The target is the CRISPR-associated protein Cas2 from Pasteurellaceae: MANLIVTYDLRNQRDYKTLIDAIKSCGTYAKLFESVWYIRSRTHTAEQCRDYLLQFIDNDDRLGVFDCSNNDFATTRALNKISGLWSN

The starting binder is a 120-residue nanobody: QVQLVESGGGLVQAGGSLRLSCAASGFTFSKYSMGWYRQAPGKQRELVAAISSVNLQYYADFVEGRFTISRGNAKNTVYLQMNSLSVEDTAVYYCATKLVEEDGSLVTYWGQGTQVTVSS

Structure prediction before any mutation:
């Protein structure tokens, strides 16, 4: 199980639906901020998740996936709470 | 270098089926995601399906359960099984992968495409 943080900076895109659907498919998910998602993944490493998500962005877009397993997190005004998933 | 070669396209009656194949070489196929795209005349190229190295699958909404993406890592090949085809599926179908090069740049590699024509 991995605690993944996905963040992106999309250039000239108006509709992020395809990327967001792909992010949601990577595991149990929660949106934290406008361009930041939490994923609790049973199957993907950060590298595998990043590699998969590349298929849903343009070549001038930016994307990062961070494995924060075995670490702490702390948020303020996040759109969703993730403490129950993080420890699971 | 990276080469992707599609096959399996052709003319098919509406309601029929086709299976597309894409043979890949020049990279470690089993480590990377693959995608199928299509482009109809006068339209932009659009993603149809994608598959991760751990067989996680994505399908565009218009697929509506009719297509199945799969991969055979032993044969370095990605497949698209297309069932219940309609005239709206007529397009050139491309396989592709997006890879991060050693200099950090994102590069898309495309095959030559295979034509799918669905007659009513």
């Amino acid at each position: 199980m991995a605690n993944l943080i996905v963040t992106y900076d999309l250039r000239n895109q108006r509709d992020y639906k395809t990327l967001i659907d792909a992010i949601k498919s990577c595991g149990t998910y929660a949106k934290l901020f406008e361009s930041v998602w939490y994923i609790r993944s049973r199957t993907h490493t950060a590298e595998q998740c990043r590699d998969y998500l590349l298929q849903f962005i343009d070549n001038d877009d930016r994307l990062g996936v961070f494995d924060c397993s075995n670490n702490d997190f702390a948020t303020t005004r996040a759109l969703n709470k993730i403490s129950g998933l993080w420890s699971n | 270098q990276v080469q992707l070669v599609e096959s399996g396209g052709g003319l098919v009656q509406a309601g029929g089926s086709l299976r597309l194949s894409c043979a890949a070489s020049g990279f470690t196929f089993s480590k990377y995601s693959m995608g199928w795209y299509r482009q109809a005349p006068g339209k932009q190229r659009e993603l149809v399906a994608a598959i991760s190295s751990v067989n996680l699958q994505y399908y565009a909404d218009f697929v509506e359960g009719r297509f199945t993406i799969s991969r055979g890592n032993a044969k370095n090949t990605v497949y698209l099984q297309m069932n219940s085809l309609s005239v709206e599926d007529t397009a050139v179908y491309y396989c592709a992968t997006k890879l991060v090069e050693e200099d950090g740049s994102l590069v898309t590699y495309w095959g030559q495409g295979t034509q799918v024509t669905v007659s009513s």

Residues are numbered sequentially along each chain, not by an antibody scheme. The site on the target spans two helical stretches, Lys17 to Cys26 and Gln48 to Phe56, with loop residues such as His44, Ile57 and Asn59 alongside. The nanobody's CDR2 loop lies across target His44, Tyr52 and Phe56, CDR1 meets Asp51 and Gln55, and CDR3 covers the region from Leu54 to Asn59.

All structures and binding changes here are computed rather than measured, reflecting how a structure prediction model rates each variant's interface. Each mutant is made from, and compared with, the best design so far, called the working design.

## Mutant 1

Q: What happens with binder Ser52 to Glu and Leu106 to Met?

A: Computed binding goes down sharply. Ser52 normally rests against target Tyr52, and Leu106 against target Leu54, Ile57 and Asn59. The mutant cannot be placed reliably on the target, so its contacts are unknown and neither edit can be singled out.

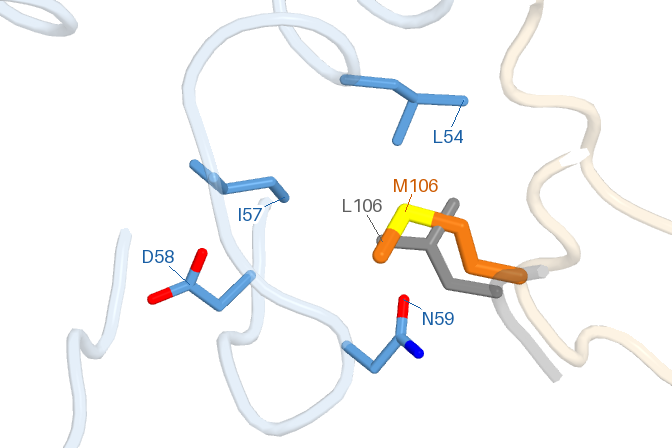
Binder Leu106 to Met, with the old side chain gray, the new one orange, and target Leu54, Ile57, Asp58 and Asn59 blue. Here and below, any dashes link polar atoms that lie close in one sampled model; the text goes by what most predictions agree on, which may be fewer bonds.

## Mutant 2

Q: How does the binder fare with Ser33 to Ala and Val54 to Gly?

A: It ranks about the same, and the working design stays. Ala33 keeps the contact with target Gln55 and adds Tyr52, while Gly54 nearly loses valine's contact with target His44. A gain and a loss may cancel.

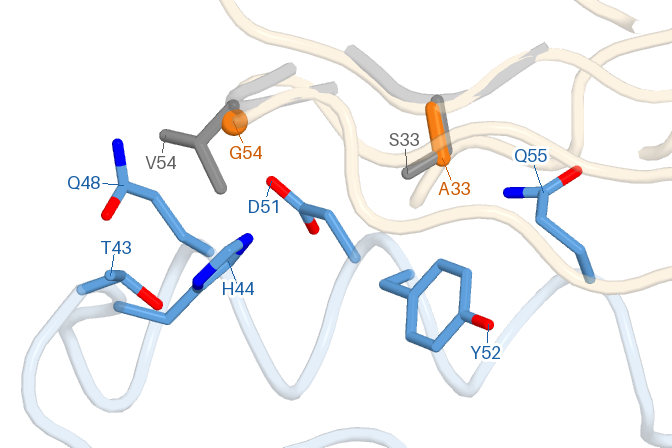
Binder Ser33 to Ala and Val54 to Gly, near target His44, Tyr52 and Gln55.

## Mutant 3

Q: What follows from binder Ser53 to Arg and Leu56 to Tyr?

A: The mutant ranks far lower. Ser53 only grazes target Gln48, but Leu56 nestles among target Ser25, Cys26, His44 and Tyr52. A bulky ring may not fit there, though no dependable pose emerges and the arginine could also be responsible.

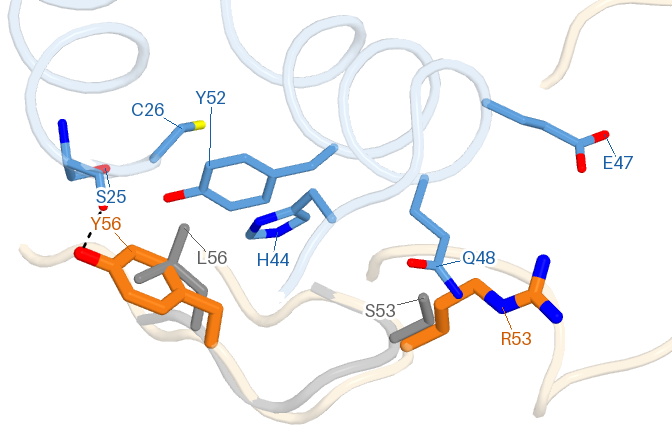
Binder Leu56 to Tyr and Ser53 to Arg, near target Ser25, Cys26, His44, Gln48 and Tyr52.

## Mutant 4

Q: What about binder Ser53 to Asp and Leu56 to Phe?

A: Computed binding goes down, and the binder's placement is again uncertain. Leucine's contact with target Cys26 and Tyr52 may be hard for a rigid ring to reproduce, but a new charge at binder position 53 again clouds the comparison.

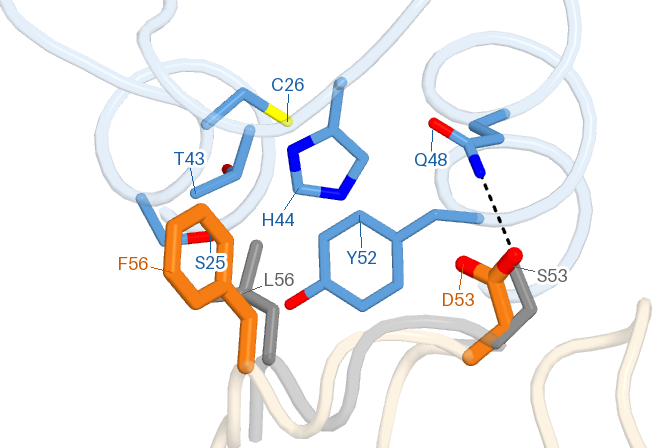
Binder Leu56 to Phe and Ser53 to Asp, near target Ser25, Cys26, His44, Gln48 and Tyr52.

## Mutant 5

Q: What do binder Thr28 to Asp and Ser53 to Glu do?

A: This mutant ranks lower. Position 28 has no lasting target contact before or after, while Glu53 leans on target Gln48, which serine only brushes. The contacts do not explain the drop.

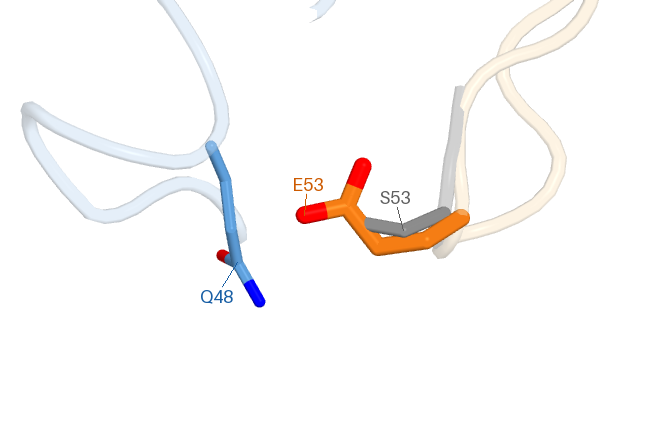
Binder Ser53 to Glu, beside target Gln48.

## Mutant 6

Q: What is the effect of binder Tyr58 to His?

A: Computed binding is essentially unchanged, so the starting sequence remains the working design. Tyrosine touches target Thr18 and Phe56, whereas histidine keeps only Phe56. The ring's contact with Thr18 seems to contribute little.

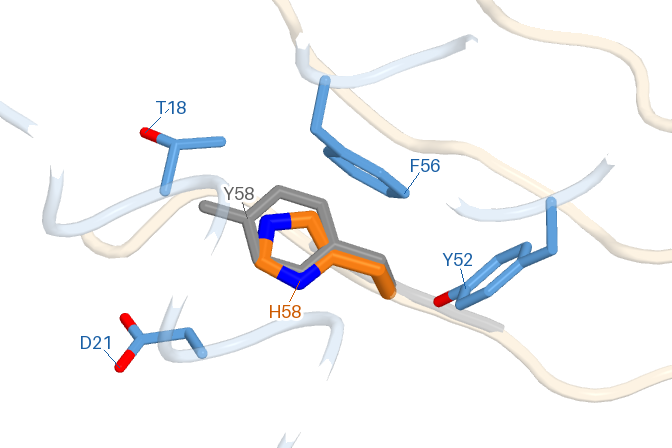
Binder Tyr58 to His, among target Thr18, Asp21, Tyr52 and Phe56.

## Mutant 7

Q: How does binder Val54 to Leu compare?

A: It ranks higher and becomes the working design. Leucine retains valine's contact with target His44 and also reaches Gln48, so the longer nonpolar side chain probably covers this patch better. Elsewhere, binder Ser33 gains hydrogen bonds to target Asp51 and Gln55. Binder Tyr37 also gains one to Gln55, while the backbone of binder Lys98 loses one.

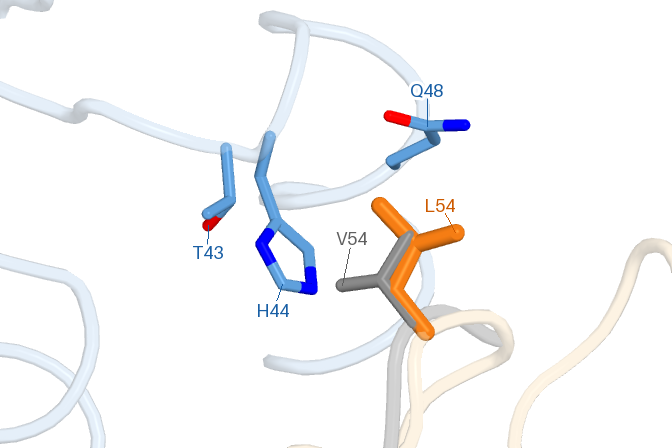
Binder Val54 to Leu, beside target Thr43, His44 and Gln48.

## Mutant 8

Q: What happens with binder Ser33 to Ala and Tyr58 to Thr?

A: Computed binding goes up, and both edits join the working design. Ala33 trades serine's hydrogen bonds with target Asp51 and Gln55 for close contact with Tyr52 and Gln55. Thr58 leaves target Thr18, keeps Phe56, meets Asp21 and Ala22, and hydrogen-bonds to Tyr52 through both side chain and backbone. Threonine's compact mix of methyl and hydroxyl plausibly suits this partly polar surface, although neither edit is tested alone.

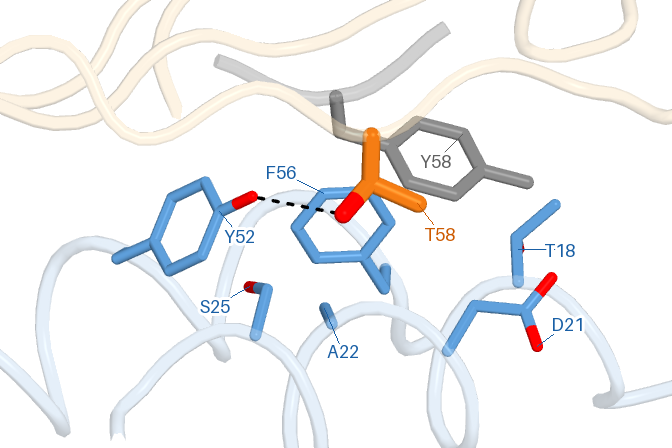
Binder Tyr58 to Thr, among target Thr18, Asp21, Ala22, Tyr52 and Phe56.

## Mutant 9

Q: Where do binder Leu56 to Ser and Thr58 to Leu lead?

A: The result ranks far lower. Ser56 only skims the target, where leucine sits against Cys26, His44 and Tyr52. Leu58 still touches target Asp21, Ala22 and Phe56 but loses the hydrogen bonds to Tyr52. Lost nonpolar contact and lost hydrogen bonding could both matter.

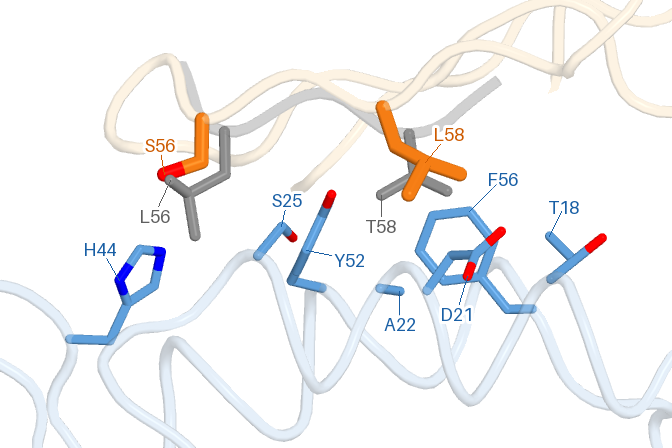
Binder Thr58 to Leu and Leu56 to Ser, near target Asp21, Ala22, His44, Tyr52 and Phe56.

## Mutant 10

Q: What does binder Leu54 to Lys do?

A: Computed binding goes down. In the working design this leucine lies against target Thr43 and His44, and lysine keeps only His44. A flexible, charged side chain seems less suited to this patch than a branched, nonpolar one.

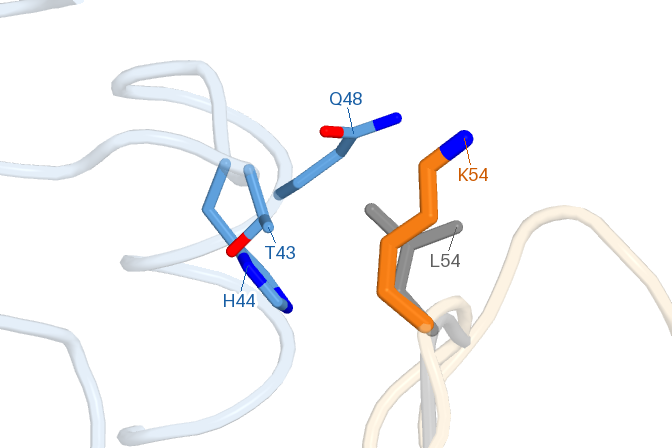
Binder Leu54 to Lys, beside target Thr43, His44 and Gln48.

## Mutant 11

Q: How does the binder fare with Gln57 to Pro and Thr58 to Tyr?

A: It ranks lower. Position 57 hardly reaches target Tyr52 either way. Tyr58 returns to target Thr18 and Phe56, giving up Asp21, Ala22 and the hydrogen bonds to Tyr52. This fits a preference for threonine, though proline may also constrain the backbone.

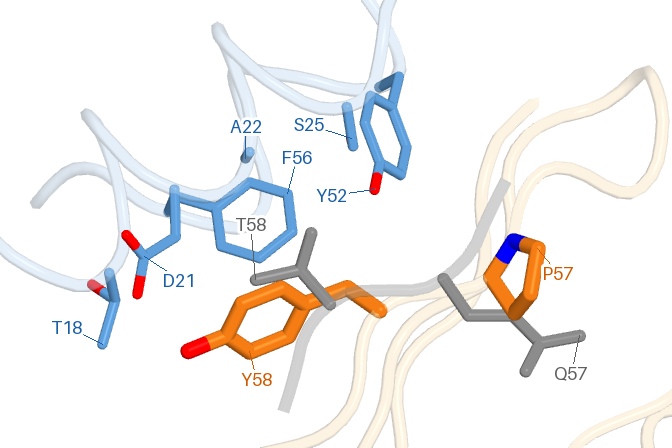
Binder Thr58 to Tyr and Gln57 to Pro, near target Thr18, Asp21, Ala22, Tyr52 and Phe56.

## Mutant 12

Q: What follows from binder Ser52 to Pro and Thr58 to Arg?

A: Computed binding goes far down, with no trustworthy pose to inspect. In the working design, Ser52 hydrogen-bonds to target His44, and Thr58 to target Tyr52. Both hydroxyl groups are removed, and either loss could be costly.

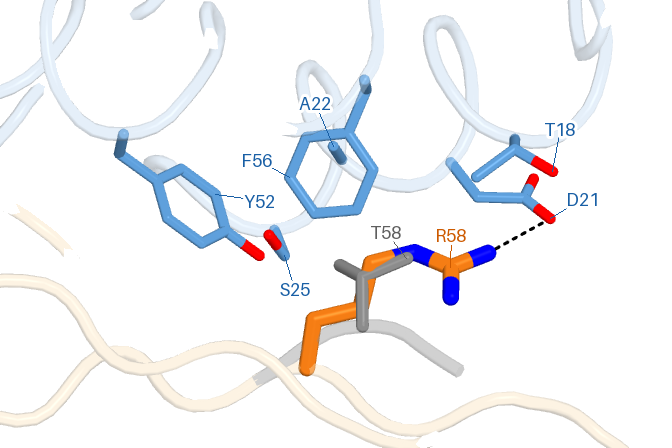
Binder Thr58 to Arg, among target Asp21, Ala22, Tyr52 and Phe56.

## Mutant 13

Q: What about binder Thr58 to Val and Lys98 to Arg?

A: The mutant ranks much lower. Valine has threonine's shape without its hydroxyl, and keeps target Asp21, Ala22 and Phe56 while losing the hydrogen bonds to Tyr52. Arg98 stays against target Leu54 and Gln55, but swaps a hydrogen bond with Gln55 for bonds to the backbone of Leu54 and Ile57. Binder Thr108 also loses its bond to target Asn59. The missing hydroxyl, the rearranged CDR3 contacts, or both may be responsible.

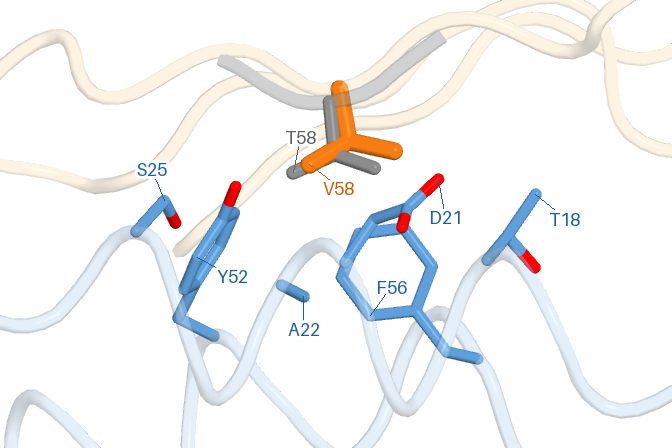
Binder Thr58 to Val, among target Thr18, Asp21, Ala22, Tyr52 and Phe56.

## Mutant 14

Q: What is the effect of binder Ser52 to Thr?

A: Computed binding goes down steeply. Serine hydrogen-bonds to target His44 while lying against Tyr52, and the mutant's placement is too uncertain to assign contacts. Threonine keeps the hydroxyl and adds only a methyl group, which suggests there is no spare room here.

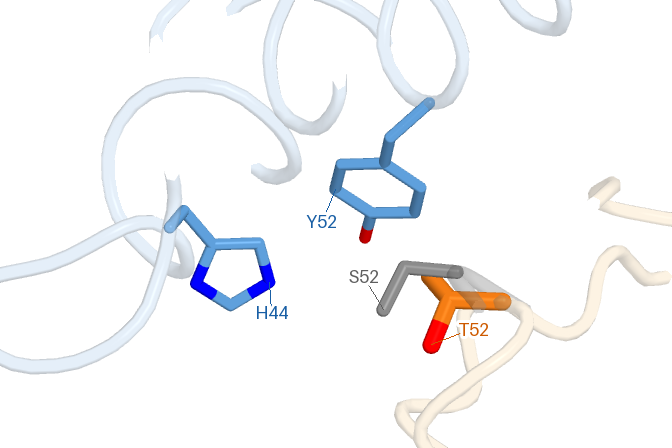
Binder Ser52 to Thr, beside target His44 and Tyr52.

## Mutant 15

Q: What happens with binder Ser52 to Ile and Lys98 to Gly?

A: This mutant ranks far lower and yields no reliable pose. Isoleucine probably crowds serine's place by target His44 and Tyr52, in line with the other replacements there. Glycine also removes a side chain that contacts target Leu54, Gln55 and Asn59, but its separate cost is unknown.

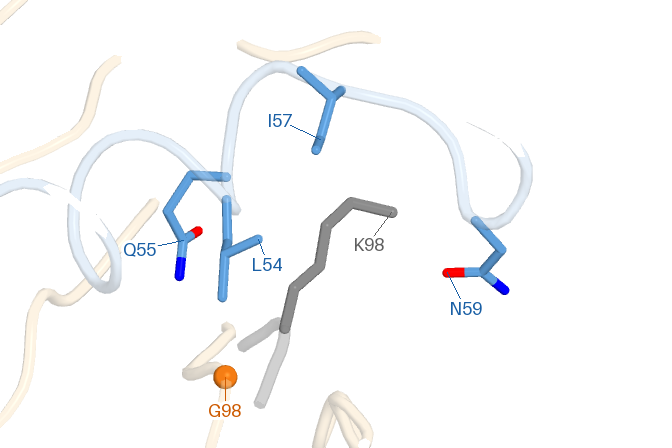
Binder Lys98 to Gly, near target Leu54, Gln55, Ile57 and Asn59.

## Mutant 16

Q: What do binder Gln57 to Ala and Val107 to Arg do?

A: Computed binding goes up, and the working design takes both edits. Ala57, like glutamine, only brushes target Tyr52, and Arg107 just reaches target Asn59, where valine has no lasting contact. The gain may be indirect: binder Leu56 now touches target Ser25 and binder Thr58 hydrogen-bonds to it, although binder Leu47 loses target Thr18. Neither edit can be credited alone.

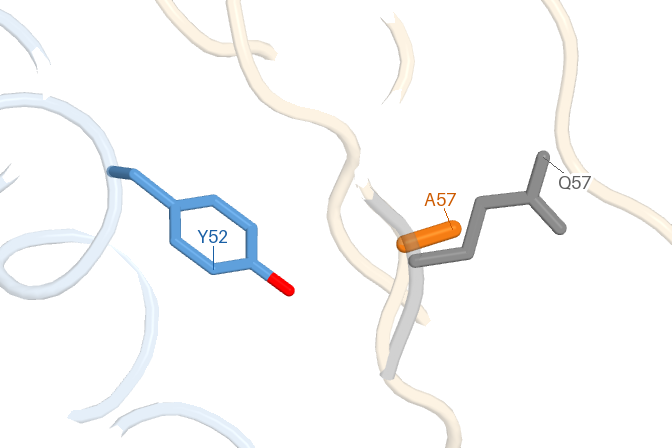
Binder Gln57 to Ala, beside target Tyr52.

## The final design

The best design overall is mutant 16: QVQLVESGGGLVQAGGSLRLSCAASGFTFSKYAMGWYRQAPGKQRELVAAISSLNLATYADFVEGRFTISRGNAKNTVYLQMNSLSVEDTAVYYCATKLVEEDGSLRTYWGQGTQVTVSS

It ranks far higher than the start and has a confidently predicted interface. It carries Ser33 to Ala, Val54 to Leu, Gln57 to Ala, Tyr58 to Thr and Val107 to Arg.

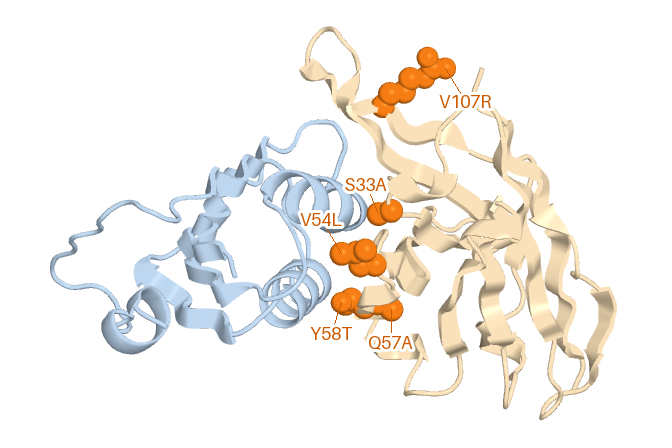
The final complex, with the target pale blue, the binder pale orange, and side chains that differ from the start as orange spheres.

## What the target wants

The predictions favor a CDR2 that fits closely around target His44, Tyr52 and Phe56. On the binder, that means a small serine at 52, nonpolar leucines at 54 and 56, and a threonine at 58 that hydrogen-bonds to target Ser25 and Tyr52. Single edits support the choices at 52 and 54, while those at 56 and 58 rest on paired edits.

Around this core, the favored design places binder Ala33 against target Tyr52 and Gln55, and keeps binder Lys98, Leu106 and Thr108 for mixed polar and nonpolar contact with the target from Leu54 to Asn59. Framework residues Tyr37, Leu47 and Asp61 meet target Gln55, Phe56 and Lys17 respectively, but are never varied.

The predictions disfavor anything larger than serine at binder position 52, and lysine at 54. With less certainty, because the edits come in pairs, they also disfavor a charge at 53, an aromatic ring or serine at 56, and replacing Thr58 or Lys98.